Student: The target is a GCN5-related N-acetyltransferase from Aminomonas paucivorans: MNIRPATPADALSIGTVRCTAWRHAYEGLVPREILGHLDPREDVPRFLPVLVDPDGIFLVAEEEGEVTGFLFGGANRDLEPSPYEGEIYALYVLPPRQRRGTGTALLDRFAQAWVSRGRWSALAWVLEKNPYEDFFPRSGARPLDRREILLEGTPLSVRGYGFQDLRGRGEGGR

The starting minibinder is: SRNDLYYVDRNGEIRPITEDVIFGRYPYFSKEWLESLDEEDKAIFYRILDTLKRGLGDEQIAEAIRLAEELQRRQEELRRR

In silico complex, binder last:
């Protein structure tokens, strides 16, 4: 498994991972109409601008030439002051056969990149009742408040998970 | 402090993010970065979007990727001062 910066050539593969992960993780949580219209090709115009923007941190996990996961993060989007300067905007991994290390590898590499920019706090907003929600507290994040958001007009409940200090992640392998 | 962010909507148009668009459907990119591009690089950026507005077939996607790679290479060269 190789974690590397995403490139423009990854755009369609990233869209495929996102669409696949959404359908598997969010069935019964996100309206069936939204899930039914997911199309990786429609993600390409949305991801290409992000992939050329150096201000974001966009990472892919690659296994045997296949993109199996991605993480996209950067500055906290919140309009109000927050102790969390960063945010993981998206973290999606294809369901691997018996493997659960890809998400941790992506998170550790994001942490290294974020810390190298002089920041070490970050949060993520996670759809409640998501079967993978427990990844964040198992990775050391603290549960934060809940928030209601709109997804194409549909109210959804998300929970915040905060990493107070990402420094030192990934060093256990040396 | 918070960075201003943009996204590309369903119609291929650049929009500022709002609280309504917080959950992960639209990836975001930096307003400051886009505004910092010189006119040639901005033109390449908008050509990516215009190409994809014409369609999402293999030809359009390949051309948009080529343009994005060109823009990325140009920006990386500027950083190597």
């Amino acid at each position: 498994m190789n974690i590397r910066p995403a490139t423009p050539a990854d755009a369609l593969s990233i869209g495929t991972v996102r669409c696949t992960a959404w359908r598997h993780a969010y069935e019964g949580l996100v309206p069936r109409e939204i899930l039914g219209h997911l199309d990786p090709r429609e993600d390409v115009p949305r991801f290409l601008p992000v992939l050329v923007d150096p201000d974001g941190i966009f990472l892919v996990a690659e296994e045997e030439g296949e993109v199996t996961g991605f993480l996209f993060g950067g500055a906290n989007r919140d309009l109000e002051p927050s102790p969390y300067e960063g945010e993981i905007y998206a973290l999606y991994v294809l369901p691997p056969r018996q493997r659960r290390g890809t998400g941790t590898a992506l998170l550790d590499r994001f942490a290294q990149a974020w810390v190298s920019r002089g920041r070490w706090s970050a949060l993520a907003w996670v759809l409640e009742k998501n079967p993978y929600e427990d990844f964040f507290p198992r990775s050391g994040a603290r549960p934060l408040d809940r928030r209601e958001i709109l997804l194409e007009g549909t109210p959804l409940s998300v929970r915040g998970y905060g990493f107070q200090d990402l420094r030192g992640r990934g060093e256990g392998g040396r | 402090s918070r960075n201003d962010l943009y996204y590309v909507d369903r119609n291929g148009e650049i929009r500022p993010i709002t609280e309504d668009v917080i959950f992960g459907r639209y990836p975001y990119f930096s307003k400051e970065w886009l505004e910092s591009l010189d006119e040639e690089d901005k033109a390449i950026f908008y050509r990516i979007l215009d190409t994809l507005k014409r369609g999402l077939g293999d030809e359009q996607i390949a051309e948009a990727i080529r343009l994005a790679e060109e823009l990325q290479r140009r920006q990386e060269e500027l950083r190597r001062r």

Tutor: Every structure and outcome here is a model's prediction, with nothing measured.

Student: True or false: the binder mutations R2->E, V8->L, F23->Q and A68->F would boost affinity.

Tutor: False; predicted affinity drops sharply. E2 loses target R77 and L79, and polar Q23 gives up most of a hydrophobic cluster, including target W22, L127 and V158. Those losses may outweigh the extra contacts of L8 and F68.

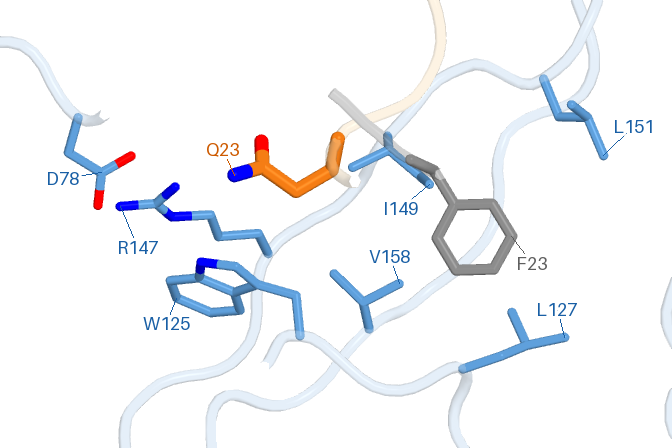
F23->Q near target W125, L127 and I149, with the old side chain gray, the new one orange and target residues blue. Only one of the repeated predictions is pictured each time, with dashes for its possible hydrogen bonds; the text counts only contacts that most of the models share.

Student: With R10->K, R25->F and P27->F, would the complex be more or less stable?

Tutor: More stable in the model, so this becomes the baseline. Both arginines sat near target R46, and replacing them plausibly eases repulsion, although their salt bridges to target E152 go. F25 reaches target W22, I34 and L38, while F27 lies among target R18, F47, F72 and A90.

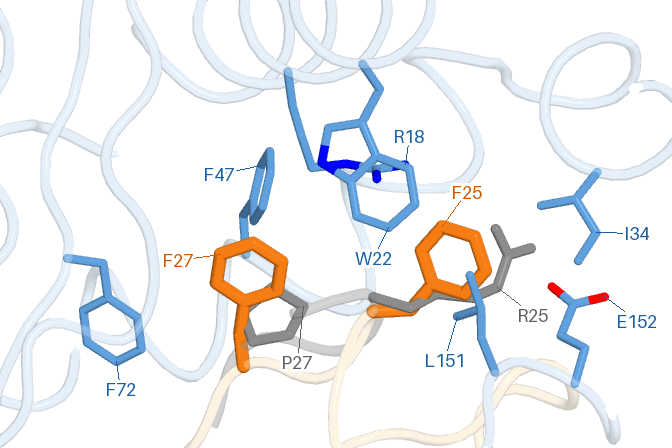
R25->F and P27->F among target W22, I34, F47 and F72.

Student: How would I22->L, Y28->F and F29->W change the interaction?

Tutor: They are predicted to weaken it. L22 leaves target L150, F28 lacks the hydroxyl that hydrogen-bonded to target R77, and W29 loses target V50. The blame can't be assigned to any one of them.

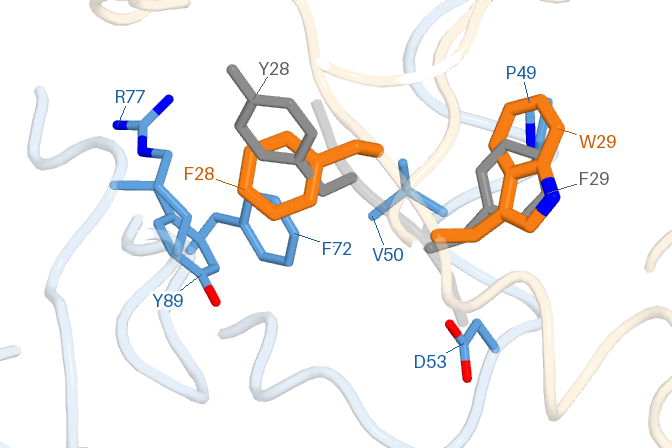
Y28->F and F29->W beside target P49, V50, R77 and Y89.

Student: Is binding preserved with R2->A, F23->Y and E69->K?

Tutor: Essentially preserved, by prediction, and the baseline stays. A2 touches less of the target's R77 to E80 loop but hydrogen-bonds to it backbone to backbone, which needs no long side chain. Y23 stays against target I149, and K69 against target P8.

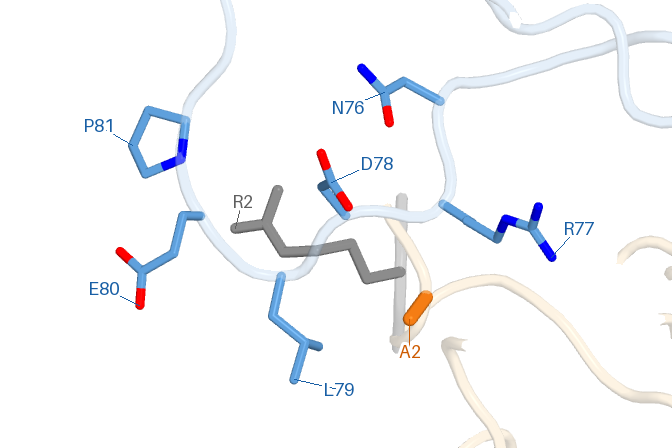
R2->A beside target R77, D78 and L79.

Student: Relative to the baseline, would F25->M, F45->A and A64->V raise or lower binding?

Tutor: Lower it greatly, the model says, and the pose shifts. M25 leaves the hydrophobic patch around target W22, and A45 no longer reaches target P49 and V52. V64's closer contact with target L48 apparently can't offset losing both rings.

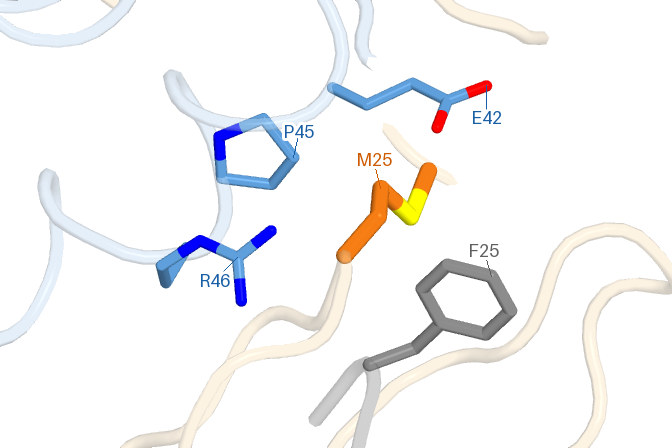
F25->M near target E42, P45 and R46, with the old binder overlaid on the new pose.

Student: True or false: R2->L, V8->L, K10->W and F25->I would boost affinity.

Tutor: False; computed affinity goes down. L2 trades its hydrogen bonds to the target loop for contact with target A75, L8 loses target P49, and I25 leaves the target W22 patch. W10 meets target R46, but the combination is dropped.

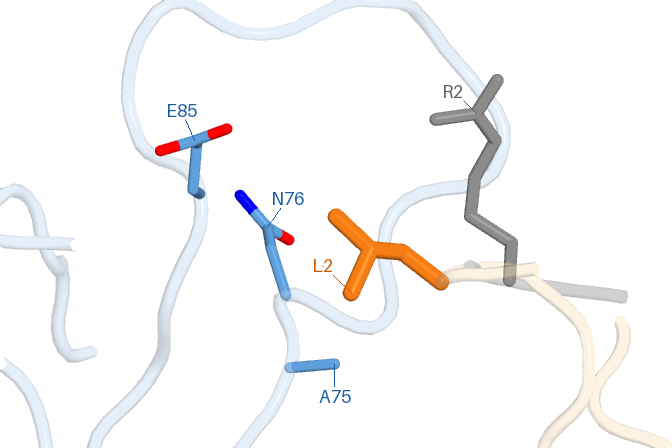
R2->L near target A75 and N76, with the old binder overlaid on the new pose.

Student: Would R2->H, L49->E and L71->H make the complex more or less stable?

Tutor: Much less stable in the prediction, with a shifted pose. H2 makes no lasting contact, while H71 still touches target V52. The binder's L49 lay against target P49, and E49 loses that contact, perhaps because a charge suits the nonpolar ring poorly.

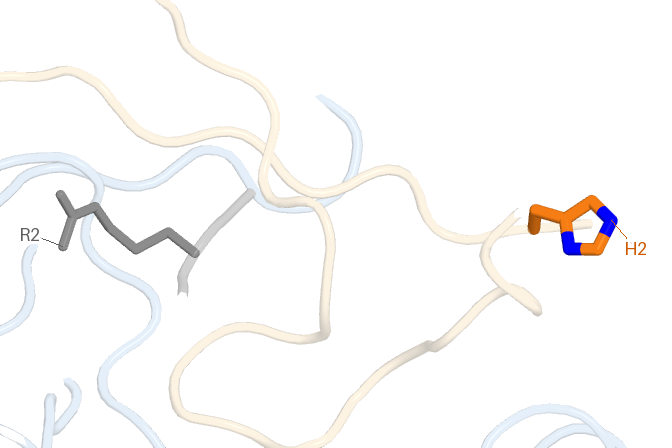
R2->H, with the old binder overlaid on the new pose and no target residue near enough to draw.

Student: What would V21->H, I22->L and F25->P do to the interaction?

Tutor: Strengthen it, in the model, and all three carry forward. H21 gains a backbone hydrogen bond to target R77, and P25 gains one to target R46 while leaving the W22 patch. L22 now nestles among target W125, I149 and V158. Since I22->L also appeared in a weaker variant, its value may depend on its neighbors, with proline perhaps reshaping the loop.

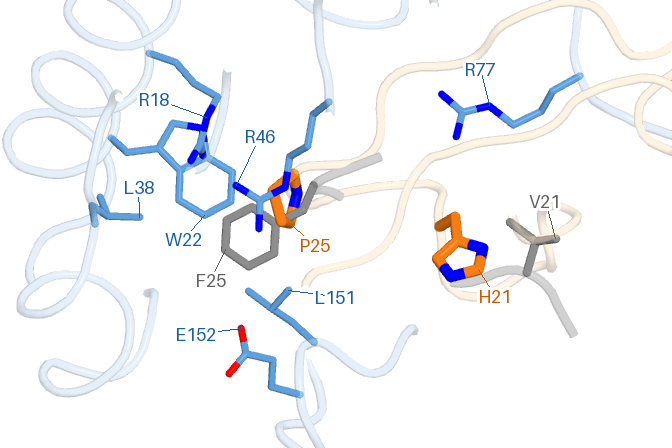
F25->P and V21->H with target W22, R46 and R77.

Student: Does binding survive R2->F, L5->F, Y28->P and A64->G?

Tutor: It survives and is predicted to improve, giving a new baseline. F2 keeps the backbone bond to target R77 but loses the salt bridge to target D78, and F5 adds target A75. P28 touches target F72, R77 and Y89, so tyrosine's hydrogen bond appears dispensable. G64, like alanine, only grazes target L48.

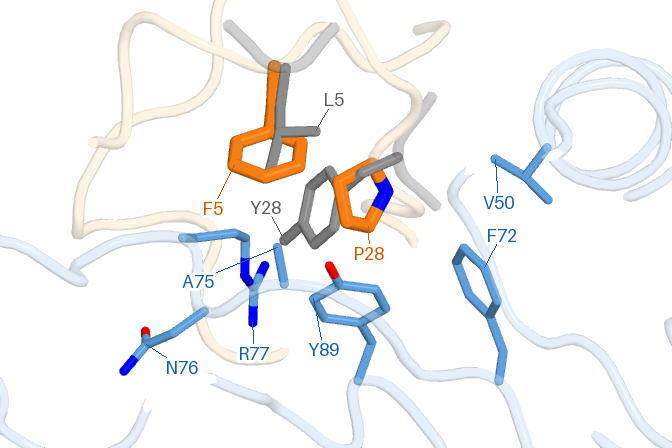
Y28->P and L5->F around target F72, A75, R77 and Y89.

Student: Should F2->Y, E19->L, F27->W and I61->Q raise or lower binding?

Tutor: Lower it, according to the model. Y2 comes off the target, L19 can't keep the salt bridge to target R147, and Q61 loses target R41. W27 retains all of phenylalanine's partners, so the other mutations are likelier culprits.

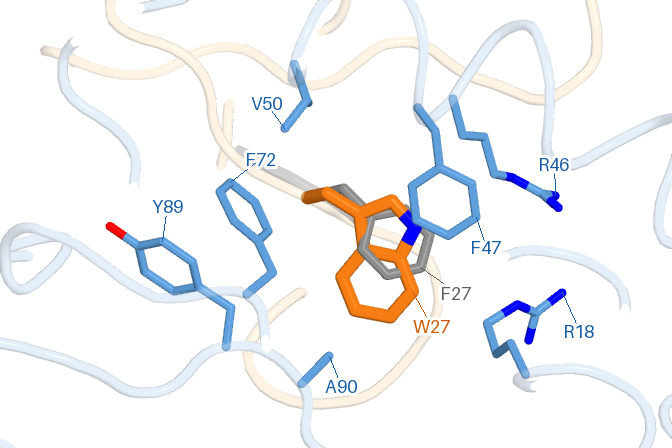
F27->W among target R18, R46, F47 and F72.

Student: True or false: F29->L, I48->L and D58->R would boost affinity.

Tutor: False; predicted affinity stays level, so the baseline stands. L29 still covers target P49, V50 and D53, and the binder's L48 still meets target L48. R58 loses the salt bridge to target R41, though a new one between binder K10 and target E42 may compensate.

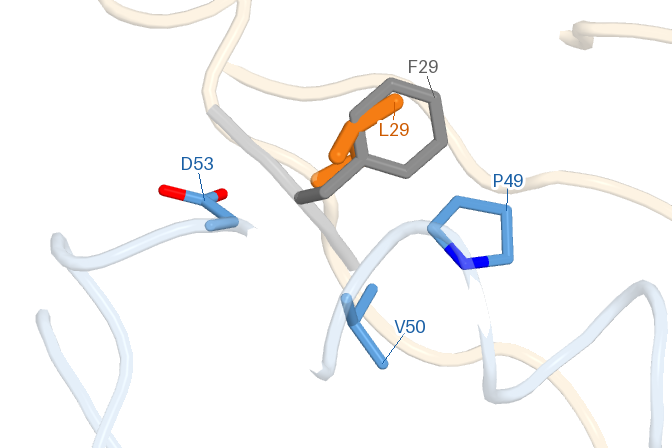
F29->L against target P49, V50 and D53.

Student: Is the complex more or less stable with V8->E, W33->Y and A68->W?

Tutor: Far less stable by prediction, and the model can't place the binder reliably. Previously V8 touched target P45 and P49, W33 covered target V52 to P54, and A68 met target P8. A charge on a nonpolar patch or crowding by tryptophan could be responsible, but no new contacts are available to check.

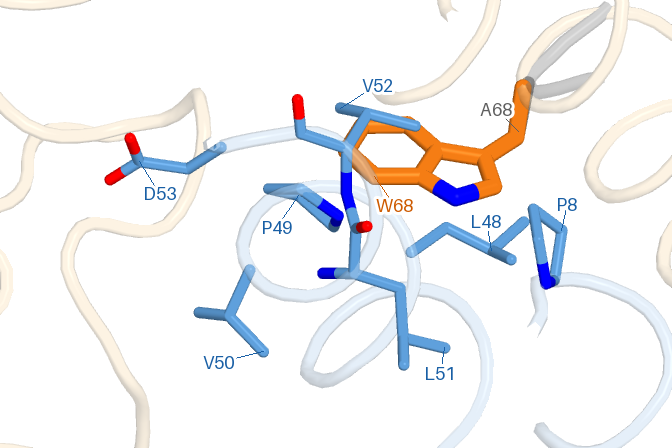
A68->W near target P8, L48 and V52, with the variant overlaid on the earlier pose.

Student: How would D20->G, E69->K and Q72->D affect the interaction?

Tutor: The prediction shows little change, and they aren't kept. G20 and D72 lose hydrogen bonds to the backbones of target L150 and L51, respectively, while K69 adds target A9. Neither bond seems essential.

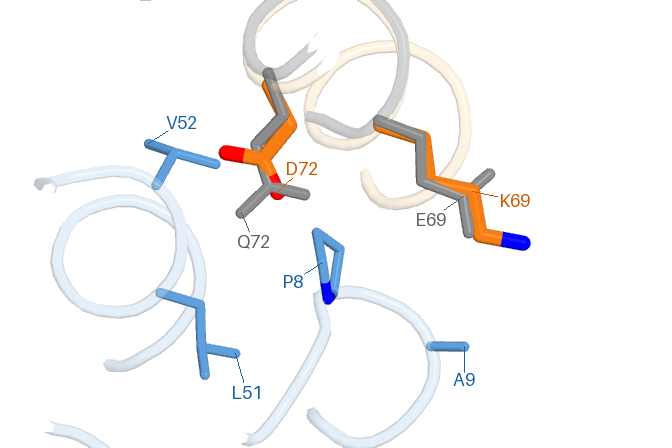
Q72->D and E69->K beside target P8, A9, L51 and V52.

Student: Is binding preserved with F2->Y, F5->E and L56->E?

Tutor: No, predicted binding is reduced. Y2 hydrogen-bonds to target R147 but loses the backbone bond to target R77, and E5 loses target A75. E56 gives up target P45 and brings a negative charge near target D39 and E42, where repulsion is plausible.

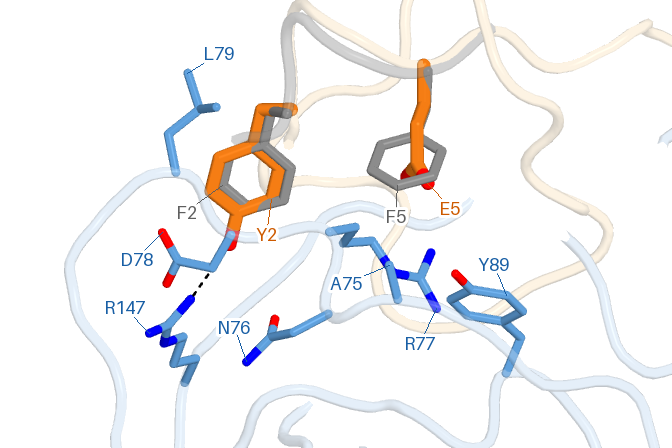
F2->Y and F5->E near target A75, R77, D78 and R147.

Student: Would S1->T, F5->I and K10->L raise or lower binding against the baseline?

Tutor: Lower it, the model suggests. T1 gains a backbone bond to target L79 and L10 meets target E42, but I5 loses target A75. Binder F2 and S30 also lose hydrogen bonds to target R77 and D55, so the cost may be spread out.

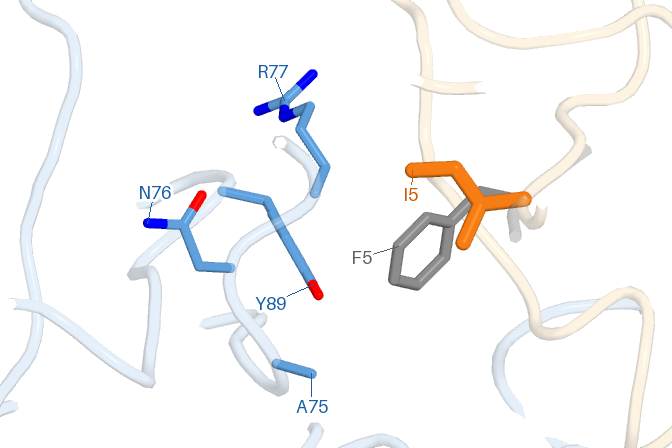
F5->I beside target A75 and R77.

Student: True or false: W33->N, G57->S, G64->W and I65->V would boost affinity.

Tutor: False; modelled affinity falls. N33 hydrogen-bonds to target D53 but loses target V52, probably a poor trade for a broad ring. W64 adds target P8, A11 and V44, while S57 and V65 change little.

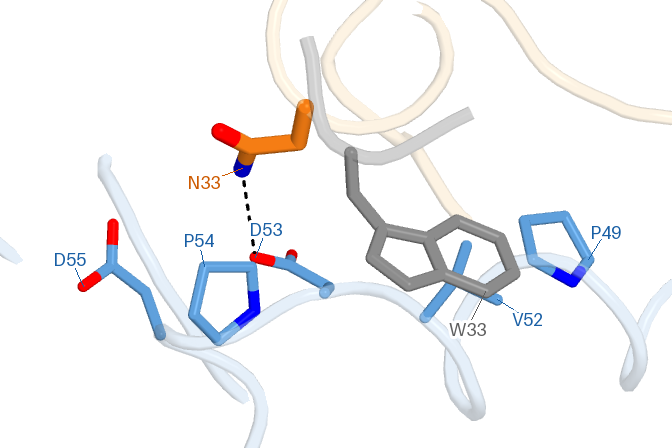
W33->N near target V52, D53 and P54.

Student: With F5->Y, F27->I and L71->Y, is the complex more or less stable?

Tutor: About equally stable in the model, so the baseline holds. I27 keeps target F47 and F72, suggesting that a nonpolar side chain needn't be aromatic there. Y5 retains target R77, and Y71 retains target V52.

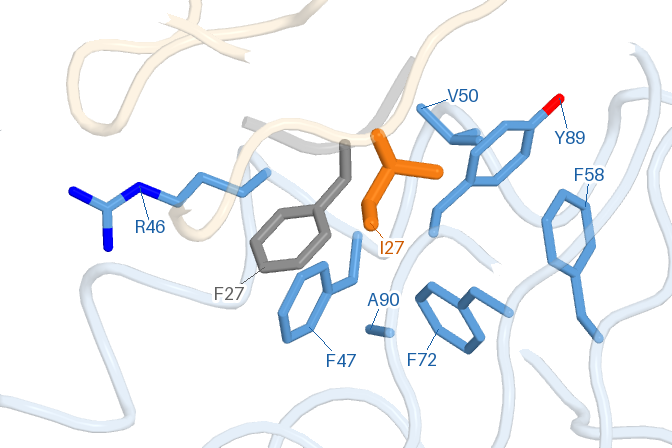
F27->I among target F47, V50, F72 and Y89.

Student: How would F5->Y, K10->H and G57->A change the interaction?

Tutor: No real change is predicted, and they aren't kept. Y5 again loses target A75 and keeps R77, so the A75 contact looks optional. H10 and A57, like their predecessors, merely brush target R46 and R41.

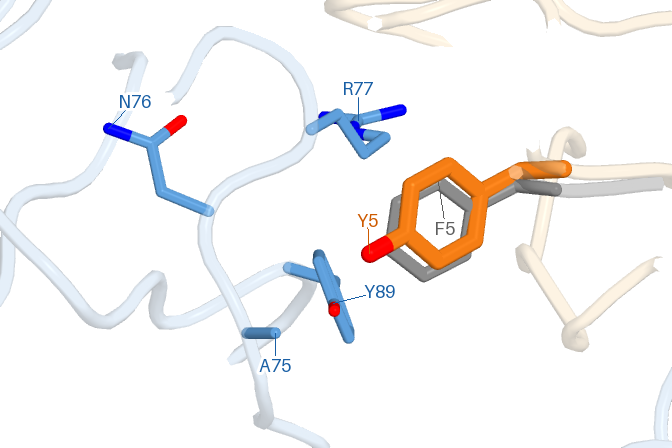
F5->Y beside target A75 and R77.

Student: Which design comes out best, and what does this target want?

Tutor: The baseline from round nine, with a confidently modelled interface and far better predicted binding than the start: SFNDFYYVDKNGEIRPITEDHLFGPYFPFSKEWLESLDEEDKAIFYRILDTLKRGLGDEQIAEGIRLAEELQRRQEELRRR

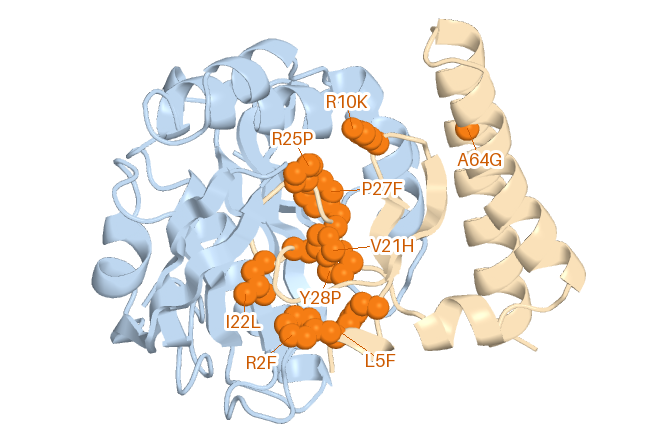
The final complex, with the target pale blue, the binder pale orange and side chains that differ from the start as orange spheres.

Tutor: Mutations always came in groups, so single preferences are inferences. The predictions favor a binder loop with a hydrophobic core: L22 against target W125, an aromatic at 23 near target W22, L127 and V158, and a nonpolar residue at 27 against target F47 and F72. Prolines at 25 and 28 accompany improvements. Around target R77, they favor backbone hydrogen bonds from 21 and 22, with phenylalanine at 2 and an aromatic at 5.

Along the target's V44 to P54 stretch, they favor keeping the binder's nonpolar V8, W33, F45, L52, L56 and I61, with phenylalanine or leucine at 29. Positions 20, 58, 69 and 72 look tolerant. They disfavor arginines at 10 and 25 near target R46, glutamate at 8, 49 or 56, and small or polar replacements for the rings at 23, 33 and 45.